Editing a minibinder against a Methanospirillum protein adenylyltransferase

The target was a protein adenylyltransferase from Methanospirillum, or possibly one domain of it. The site spanned helices, strands and loops, mixing hydrophobic side chains with acidic ones.

Target sequence: MNKVQVNILVDQPPLNKDLILKTIRELSPEFRTVYKVKRLGLFGSYASGSAHEHSDIDILAEFEPGADIWDLSGLKIKLESIFGVSVDVTTVSALKPEMRDSILANIAYS

Starting binder, 73 residues: GKTLREKIRELYKEAERRLYKYYSHLSIESPEFKRRHRRLLREFLKFAERILKMPPDMDLEKKFEEFMKEIEQ

Predicted complex (target, then binder):
């Protein structure tokens, strides 16, 4: 059984909830400074553990006052560059109360 | 008063809110909702760039409602 050679051939772990949250946490100062991000949360299939190879990463974003659409689009593009998959960024202010409850029940904050 | 960029930011929040209302019967994790949400961001960025180049006397509310009619199709 050549478990050591398997580890050598797989040089990157697959995306999962913990890796995404760790990465977002480590980059929080940059996201705040560059994109005026107040807080990011992970929801959807990556938060619930049901993600597959083509799943989008679903991010709930709270922005500081004064942020604009280009801060949001810049954040989306940056996150896609970091993770190599599509990222869908939703703002908290757009959520209806019932949608908010559903999302918040399964959200993970960094 | 609010700057044009601040008005555009508030319009995106309203557009996003309308999208969630229109598709409230879908999970926001569903492929159809995600396609509509991505289309909204893409098209709204184009709209915003056009608005920033228009004369200051343009009717922003009218332009926004025209945009929303297109997106809701």

All structures and binding effects described here were computed, not measured in a laboratory. Each candidate was made from the current lead, initially the starting binder, and compared with it. Edits always refer to binder positions.

The first candidate was Y12Q+H37M. Tyr12, in binder helix 1, rested on target Ile69, while His37, in helix 2, hydrogen-bonded to target Asp88 and touched Thr90. The pair weakened predicted affinity. No reliable bound arrangement emerged, and neither edit could be blamed alone.

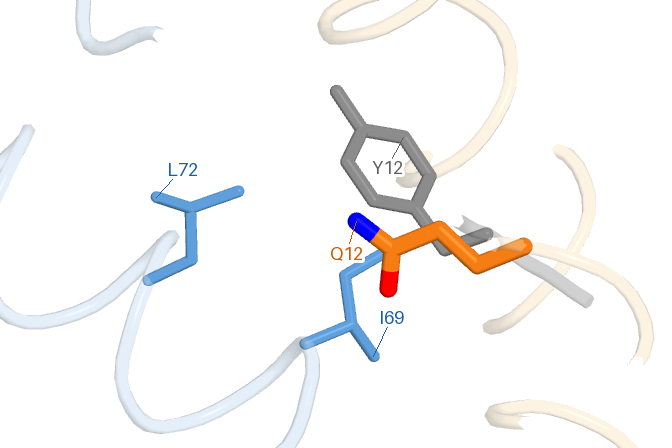
Y12Q is shown near target Ile69 and Leu72, with the old side chain gray, the new one orange and target residues blue. In every panel, a dashed line is a polar contact in that particular model; the text follows the consensus of the predictions, so the two can differ.

A48R replaced a helix 2 alanine that lay against target Trp70. Predicted recognition of the target deteriorated sharply. The binder could not be placed with confidence, perhaps because a long, charged side chain had no room beside the indole ring.

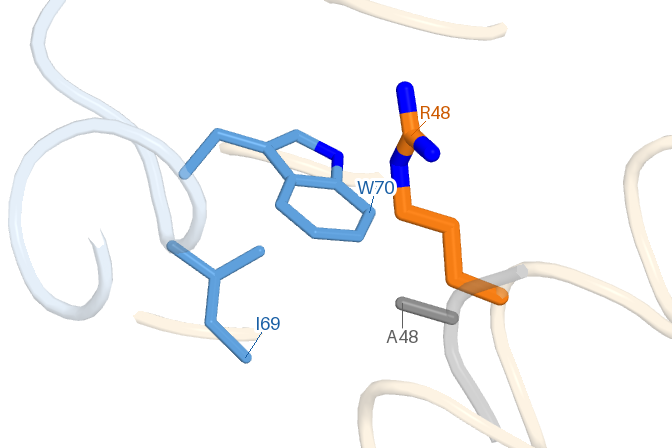
A48R is shown beside target Ile69 and Trp70.

A48I put a branched hydrophobic residue at that same contact with target Trp70. Bearing it, the binder was predicted to bind less strongly. Its placement was again uncertain, but the two results suggested that size mattered here, beyond charge alone.

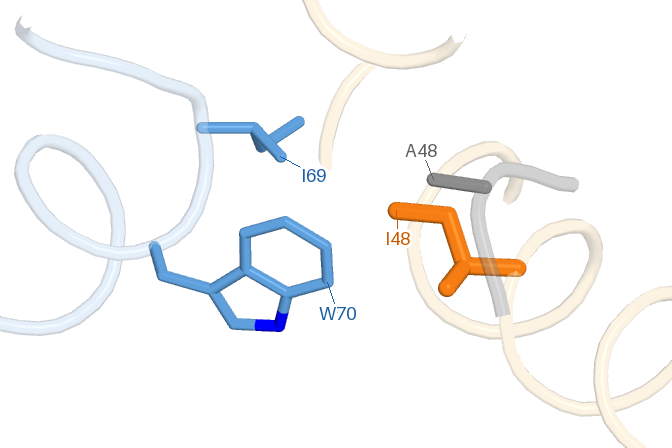
A48I is shown beside target Ile69 and Trp70.

R9Q changed a helix 1 arginine that touched target Ala67 and Asp68 and hydrogen-bonded to the Ala67 backbone. This variant's modelled binding was far stronger, and it became the current lead. Gln9 kept the Asp68 contact and bonded to the backbone of target Ile69 instead. Elsewhere, binder Lys34 gained a salt bridge to target Asp56, while binder Glu16 lost its hydrogen bond to target Thr91. A shorter, uncharged side chain probably fitted this spot better.

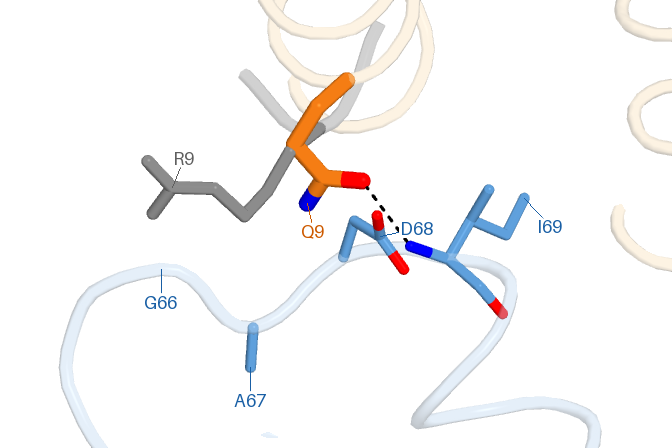
R9Q is shown with target Gly66, Ala67, Asp68 and Ile69.

K21A+I28F altered Lys21, which grazed target Lys96, and the loop residue Ile28, which sat against target Phe43, Met99 and Ile103. With both edits, the binder was expected to bind less tightly. Ala21 made no lasting contact, Phe28 traded target Met99 for Thr90 and Leu95, and the bridge from binder Lys34 to target Asp56 disappeared. The larger ring may have shifted the loop, though neither edit was tested alone.

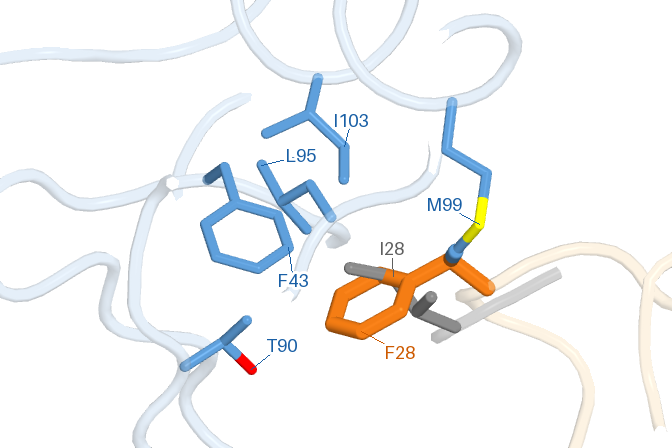
I28F is shown among target Phe43, Thr90, Leu95, Met99 and Ile103.

R5Y+Y20M changed two helix 1 residues. Arg5 formed a salt bridge with target Asp68 and leaned on Trp70, while Tyr20 met target Ala94, Lys96 and Met99. Together the edits were a large setback for predicted binding. Tyr5 kept only the Trp70 contact, Met20 scarcely reached the target, and binder Glu49 lost its hydrogen bond to target Trp70. These losses may have added up.

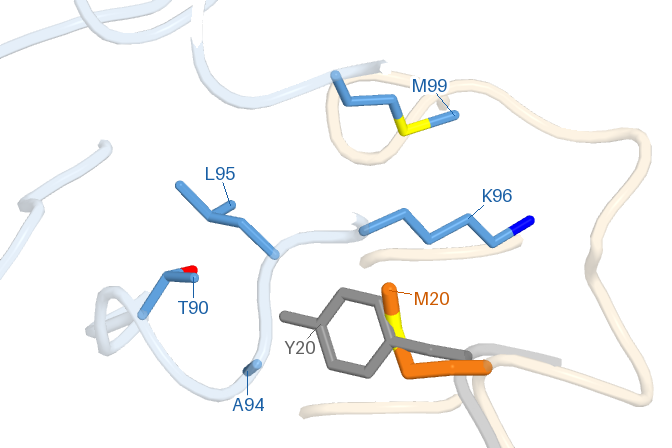
Y20M is shown with target Thr90, Ala94, Leu95, Lys96 and Met99.

K13M+Y22R replaced two helix 1 residues that had no stable contact with the target. The pair improved predicted affinity and was carried into the current lead. Neither new side chain made a stable contact either, so the contacts explained neither the gain nor which edit supplied it.

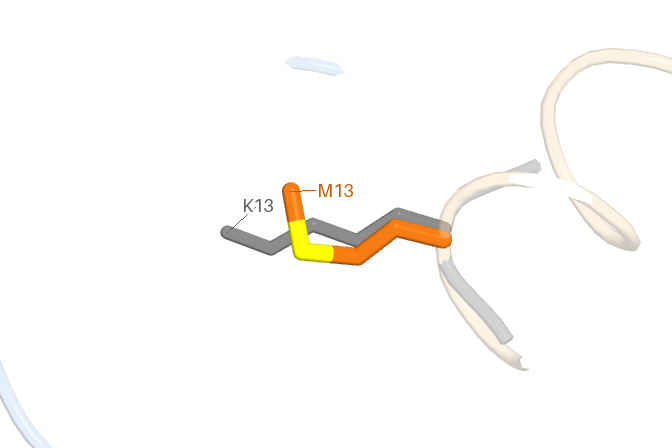
K13M is shown with no target residue close enough to draw.

L45S shortened a helix 2 leucine lying across target Ile69, Trp70 and Ser73. Predicted recognition continued essentially unaltered, and the edit was not kept. The serine only brushed Ile69 and Ser73, suggesting that full hydrophobic packing there was dispensable.

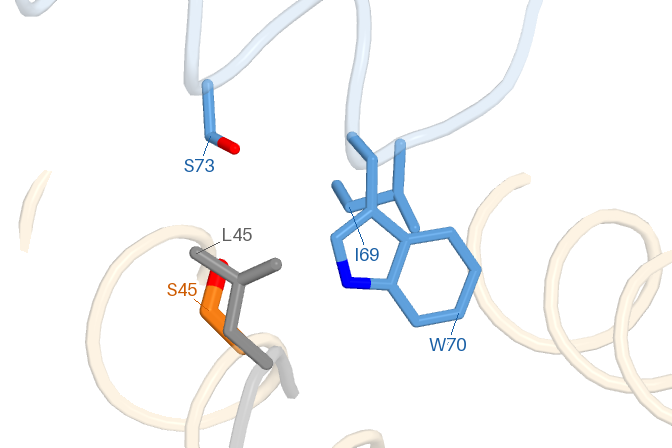
L45S is shown facing target Ile69, Trp70 and Ser73.

R5L+L45N changed that leucine along with Arg5, the partner of target Asp68 and Trp70. Bearing both substitutions, the binder was predicted to bind far less strongly. Leu5 retained Trp70 without the salt bridge, and Asn45 made only glancing contacts. Binder Ile8 also left target Trp70, despite some added packing elsewhere. Disturbing several neighbours of that tryptophan at once may have been the cost.

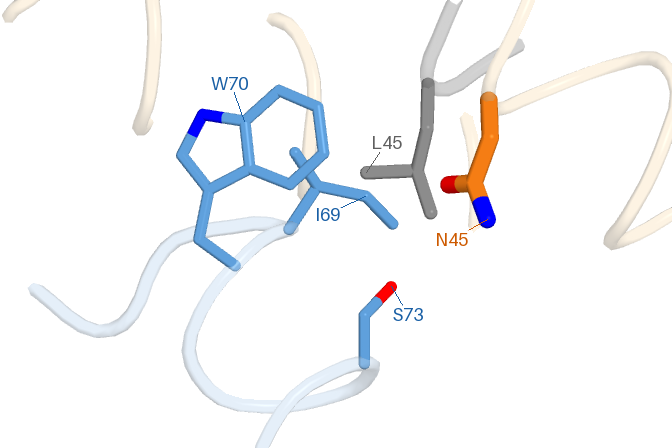
L45N is shown facing target Ile69, Trp70 and Ser73.

E16R reversed the charge of a helix 1 residue touching target Ala94. This variant's computed binding was on par with that of the current lead, which stayed. Arg16 kept the contact and added a hydrogen bond to target Ser93. Surface hydrogen bonds compete with water, which may be why this one brought no clear gain.

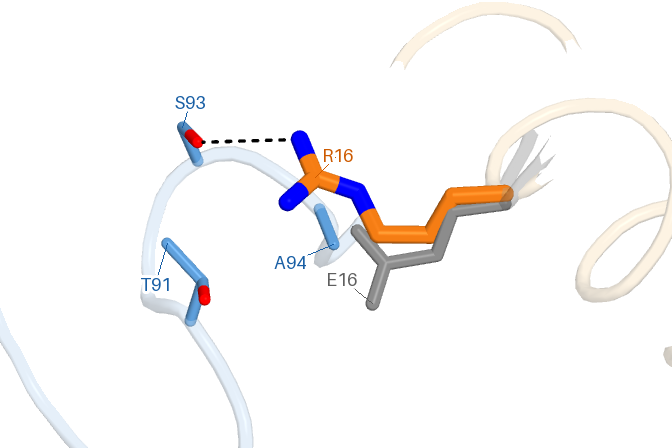
E16R is shown near target Thr91, Ser93 and Ala94.

E29D trimmed a loop glutamate resting on target Phe43 and Gly44. With it, the binder was expected to bind less tightly. Asp29 only skimmed those residues and target Asp58. The shorter side chain probably gave up packing while leaving its negative charge near another acid.

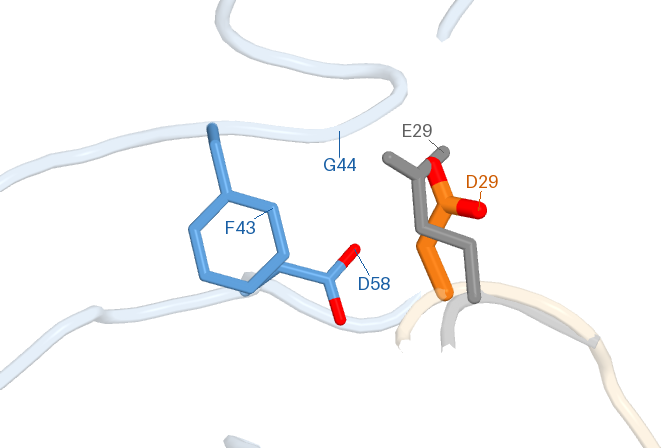
E29D is shown with target Phe43, Gly44 and Asp58.

Y20E replaced a tyrosine that, in the current lead, lay against target Ala94. It was a neutral change for predicted binding and was not adopted. Glu20 still touched Ala94. Binder Glu16 and His37 gained contacts with target Thr91 and Thr90, respectively, perhaps offsetting contacts lost at target Trp70 and Asp56.

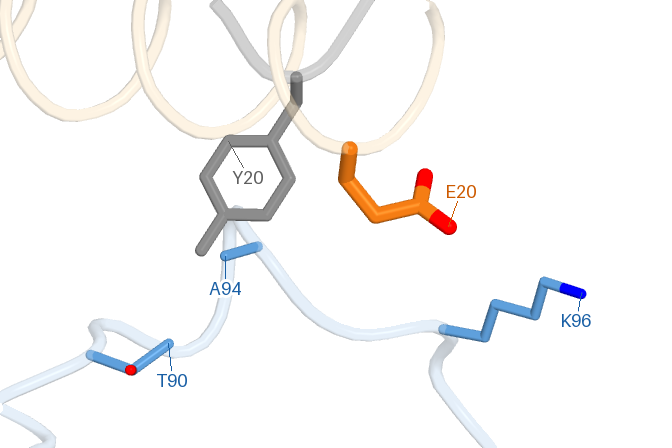
Y20E is shown near target Thr90, Ala94 and Lys96.

Q9F exchanged the glutamine that touched target Asp68 and bonded to the Ile69 backbone. The edit improved predicted affinity and entered the current lead. Phe9 gave up the hydrogen bond but nestled among target Phe63, Ala67, Asp68, Ile69, Leu72 and Thr91. Binder Glu6 and Met13 now reached target Gly66 and Thr91, respectively, although some packing elsewhere was lost. Filling a largely hydrophobic pocket with a ring likely outweighed the missing bond.

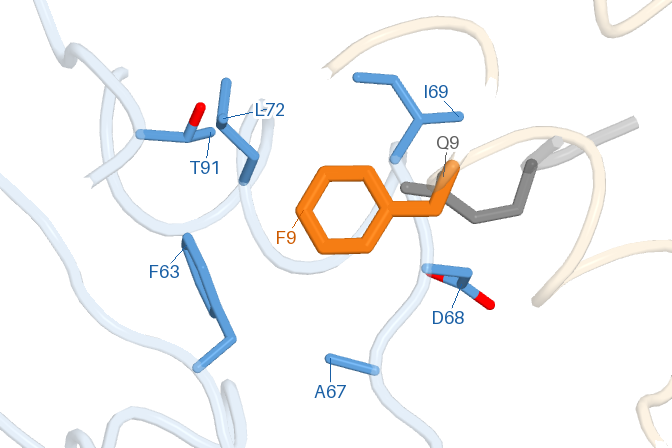
Q9F is shown among target Phe63, Ala67, Asp68, Ile69, Leu72 and Thr91.

E49V changed a helix 2 glutamate that by then only grazed target Trp70. Modelled recognition stayed about the same, so the current lead was retained. Val49 touched the ring just as lightly, suggesting a peripheral position.

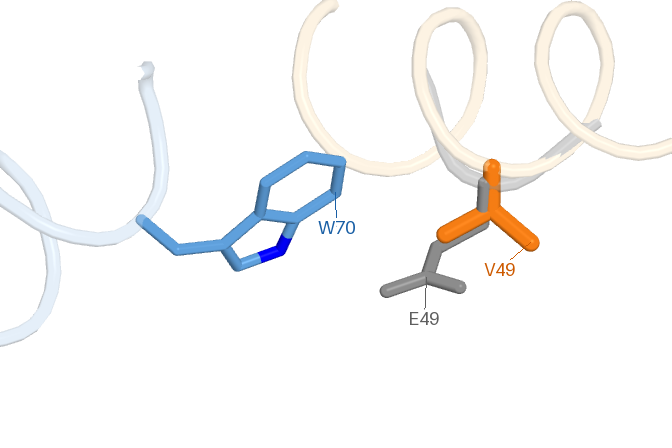
E49V is shown beside target Trp70.

R38K swapped a helix 2 arginine that formed salt bridges with target Asp56 and Asp88. Bearing lysine, the binder was predicted to bind with similar strength, and the edit was set aside. Lys38 paired only with Asp56, so a positive charge near this acidic patch may have been enough.

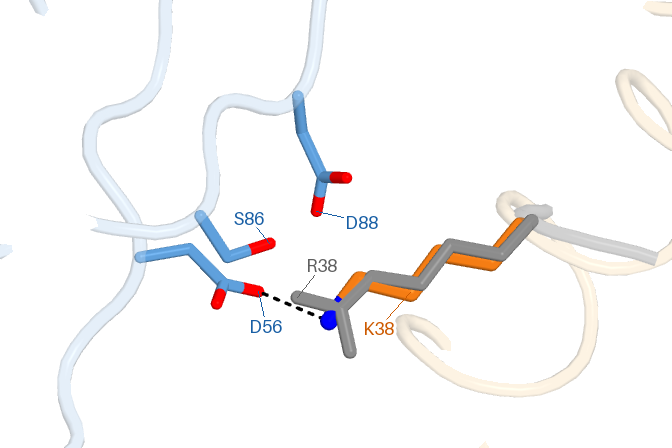
R38K is shown with target Asp56, Ser86 and Asp88.

E6D shortened the helix 1 glutamate that touched target Gly66 and hydrogen-bonded to its backbone. Computed binding was level with that of the current lead, which stayed. Asp6 lost the bond and barely reached target Gly66 and Ala67, implying that the bond contributed little.

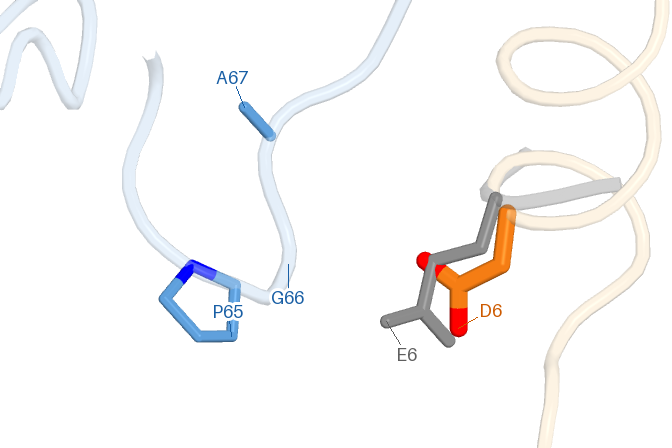
E6D is shown near target Pro65, Gly66 and Ala67.

H37R replaced the histidine resting on target Thr90. With it, the binder was expected to bind about as tightly, and it was not kept. Arg37 formed a salt bridge with target Asp58, touched Asp88 and hydrogen-bonded to Thr90. The cost of desolvating and ordering a flexible side chain may have cancelled these additions.

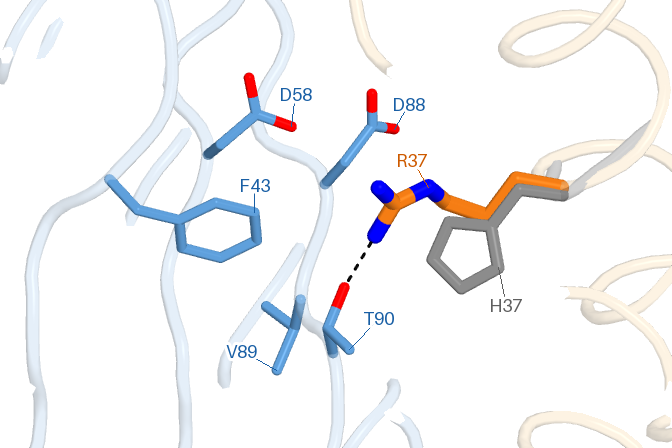
H37R is shown with target Phe43, Asp58, Asp88, Val89 and Thr90.

R5N changed, on its own, the arginine that bridged to target Asp68 and leaned on Trp70. It was neutral for predicted binding and was not carried forward. Asn5 only brushed both residues. Binder Lys21 and Phe44 picked up target Lys96 and Ile69, respectively, while binder Tyr20 left target Leu95. Losing the salt bridge alone therefore seemed unlikely to explain the earlier double edits involving Arg5.

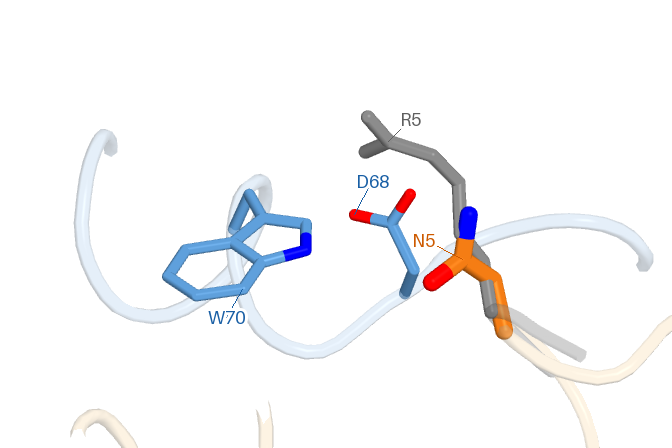
R5N is shown beside target Asp68 and Trp70.

The best design overall was the Q9F candidate, which carried R9F+K13M+Y22R relative to the start. Its predicted binding was far better than the starting binder's, and its interface was modelled with confidence.

Final sequence: GKTLREKIFELYMEAERRLYKRYSHLSIESPEFKRRHRRLLREFLKFAERILKMPPDMDLEKKFEEFMKEIEQ

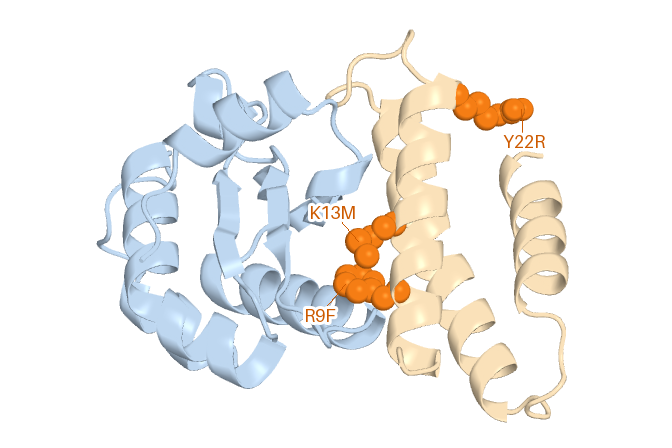
The final complex is shown with the target pale blue, the binder pale orange and the side chains that differ from the start as orange spheres.

Against this target, the predictions favored hydrophobic packing around target Ile69, Trp70 and Leu72, supplied by binder Phe9, Tyr12, Leu41, Leu45, Ala48 and Leu52. Binder position 9 did best with an aromatic ring, followed by glutamine and then arginine. Position 48 did best kept small, whereas position 45 tolerated serine. Met13 and Arg22 were favored as a pair, for unclear reasons.

Beside this core, the favored design set positive side chains at binder positions 34 and 38 against the target's acidic patch of Asp56, Asp58 and Asp88, with either lysine or arginine serving at 38. Binder positions 5, 6, 16, 20, 37 and 49 each tolerated a single edit, and extra polar contacts at 16 or 37 brought no clear benefit. The predictions argued against bulk at 48, shortening Glu29 to aspartate, and the combinations Y12Q+H37M, K21A+I28F, R5Y+Y20M and R5L+L45N.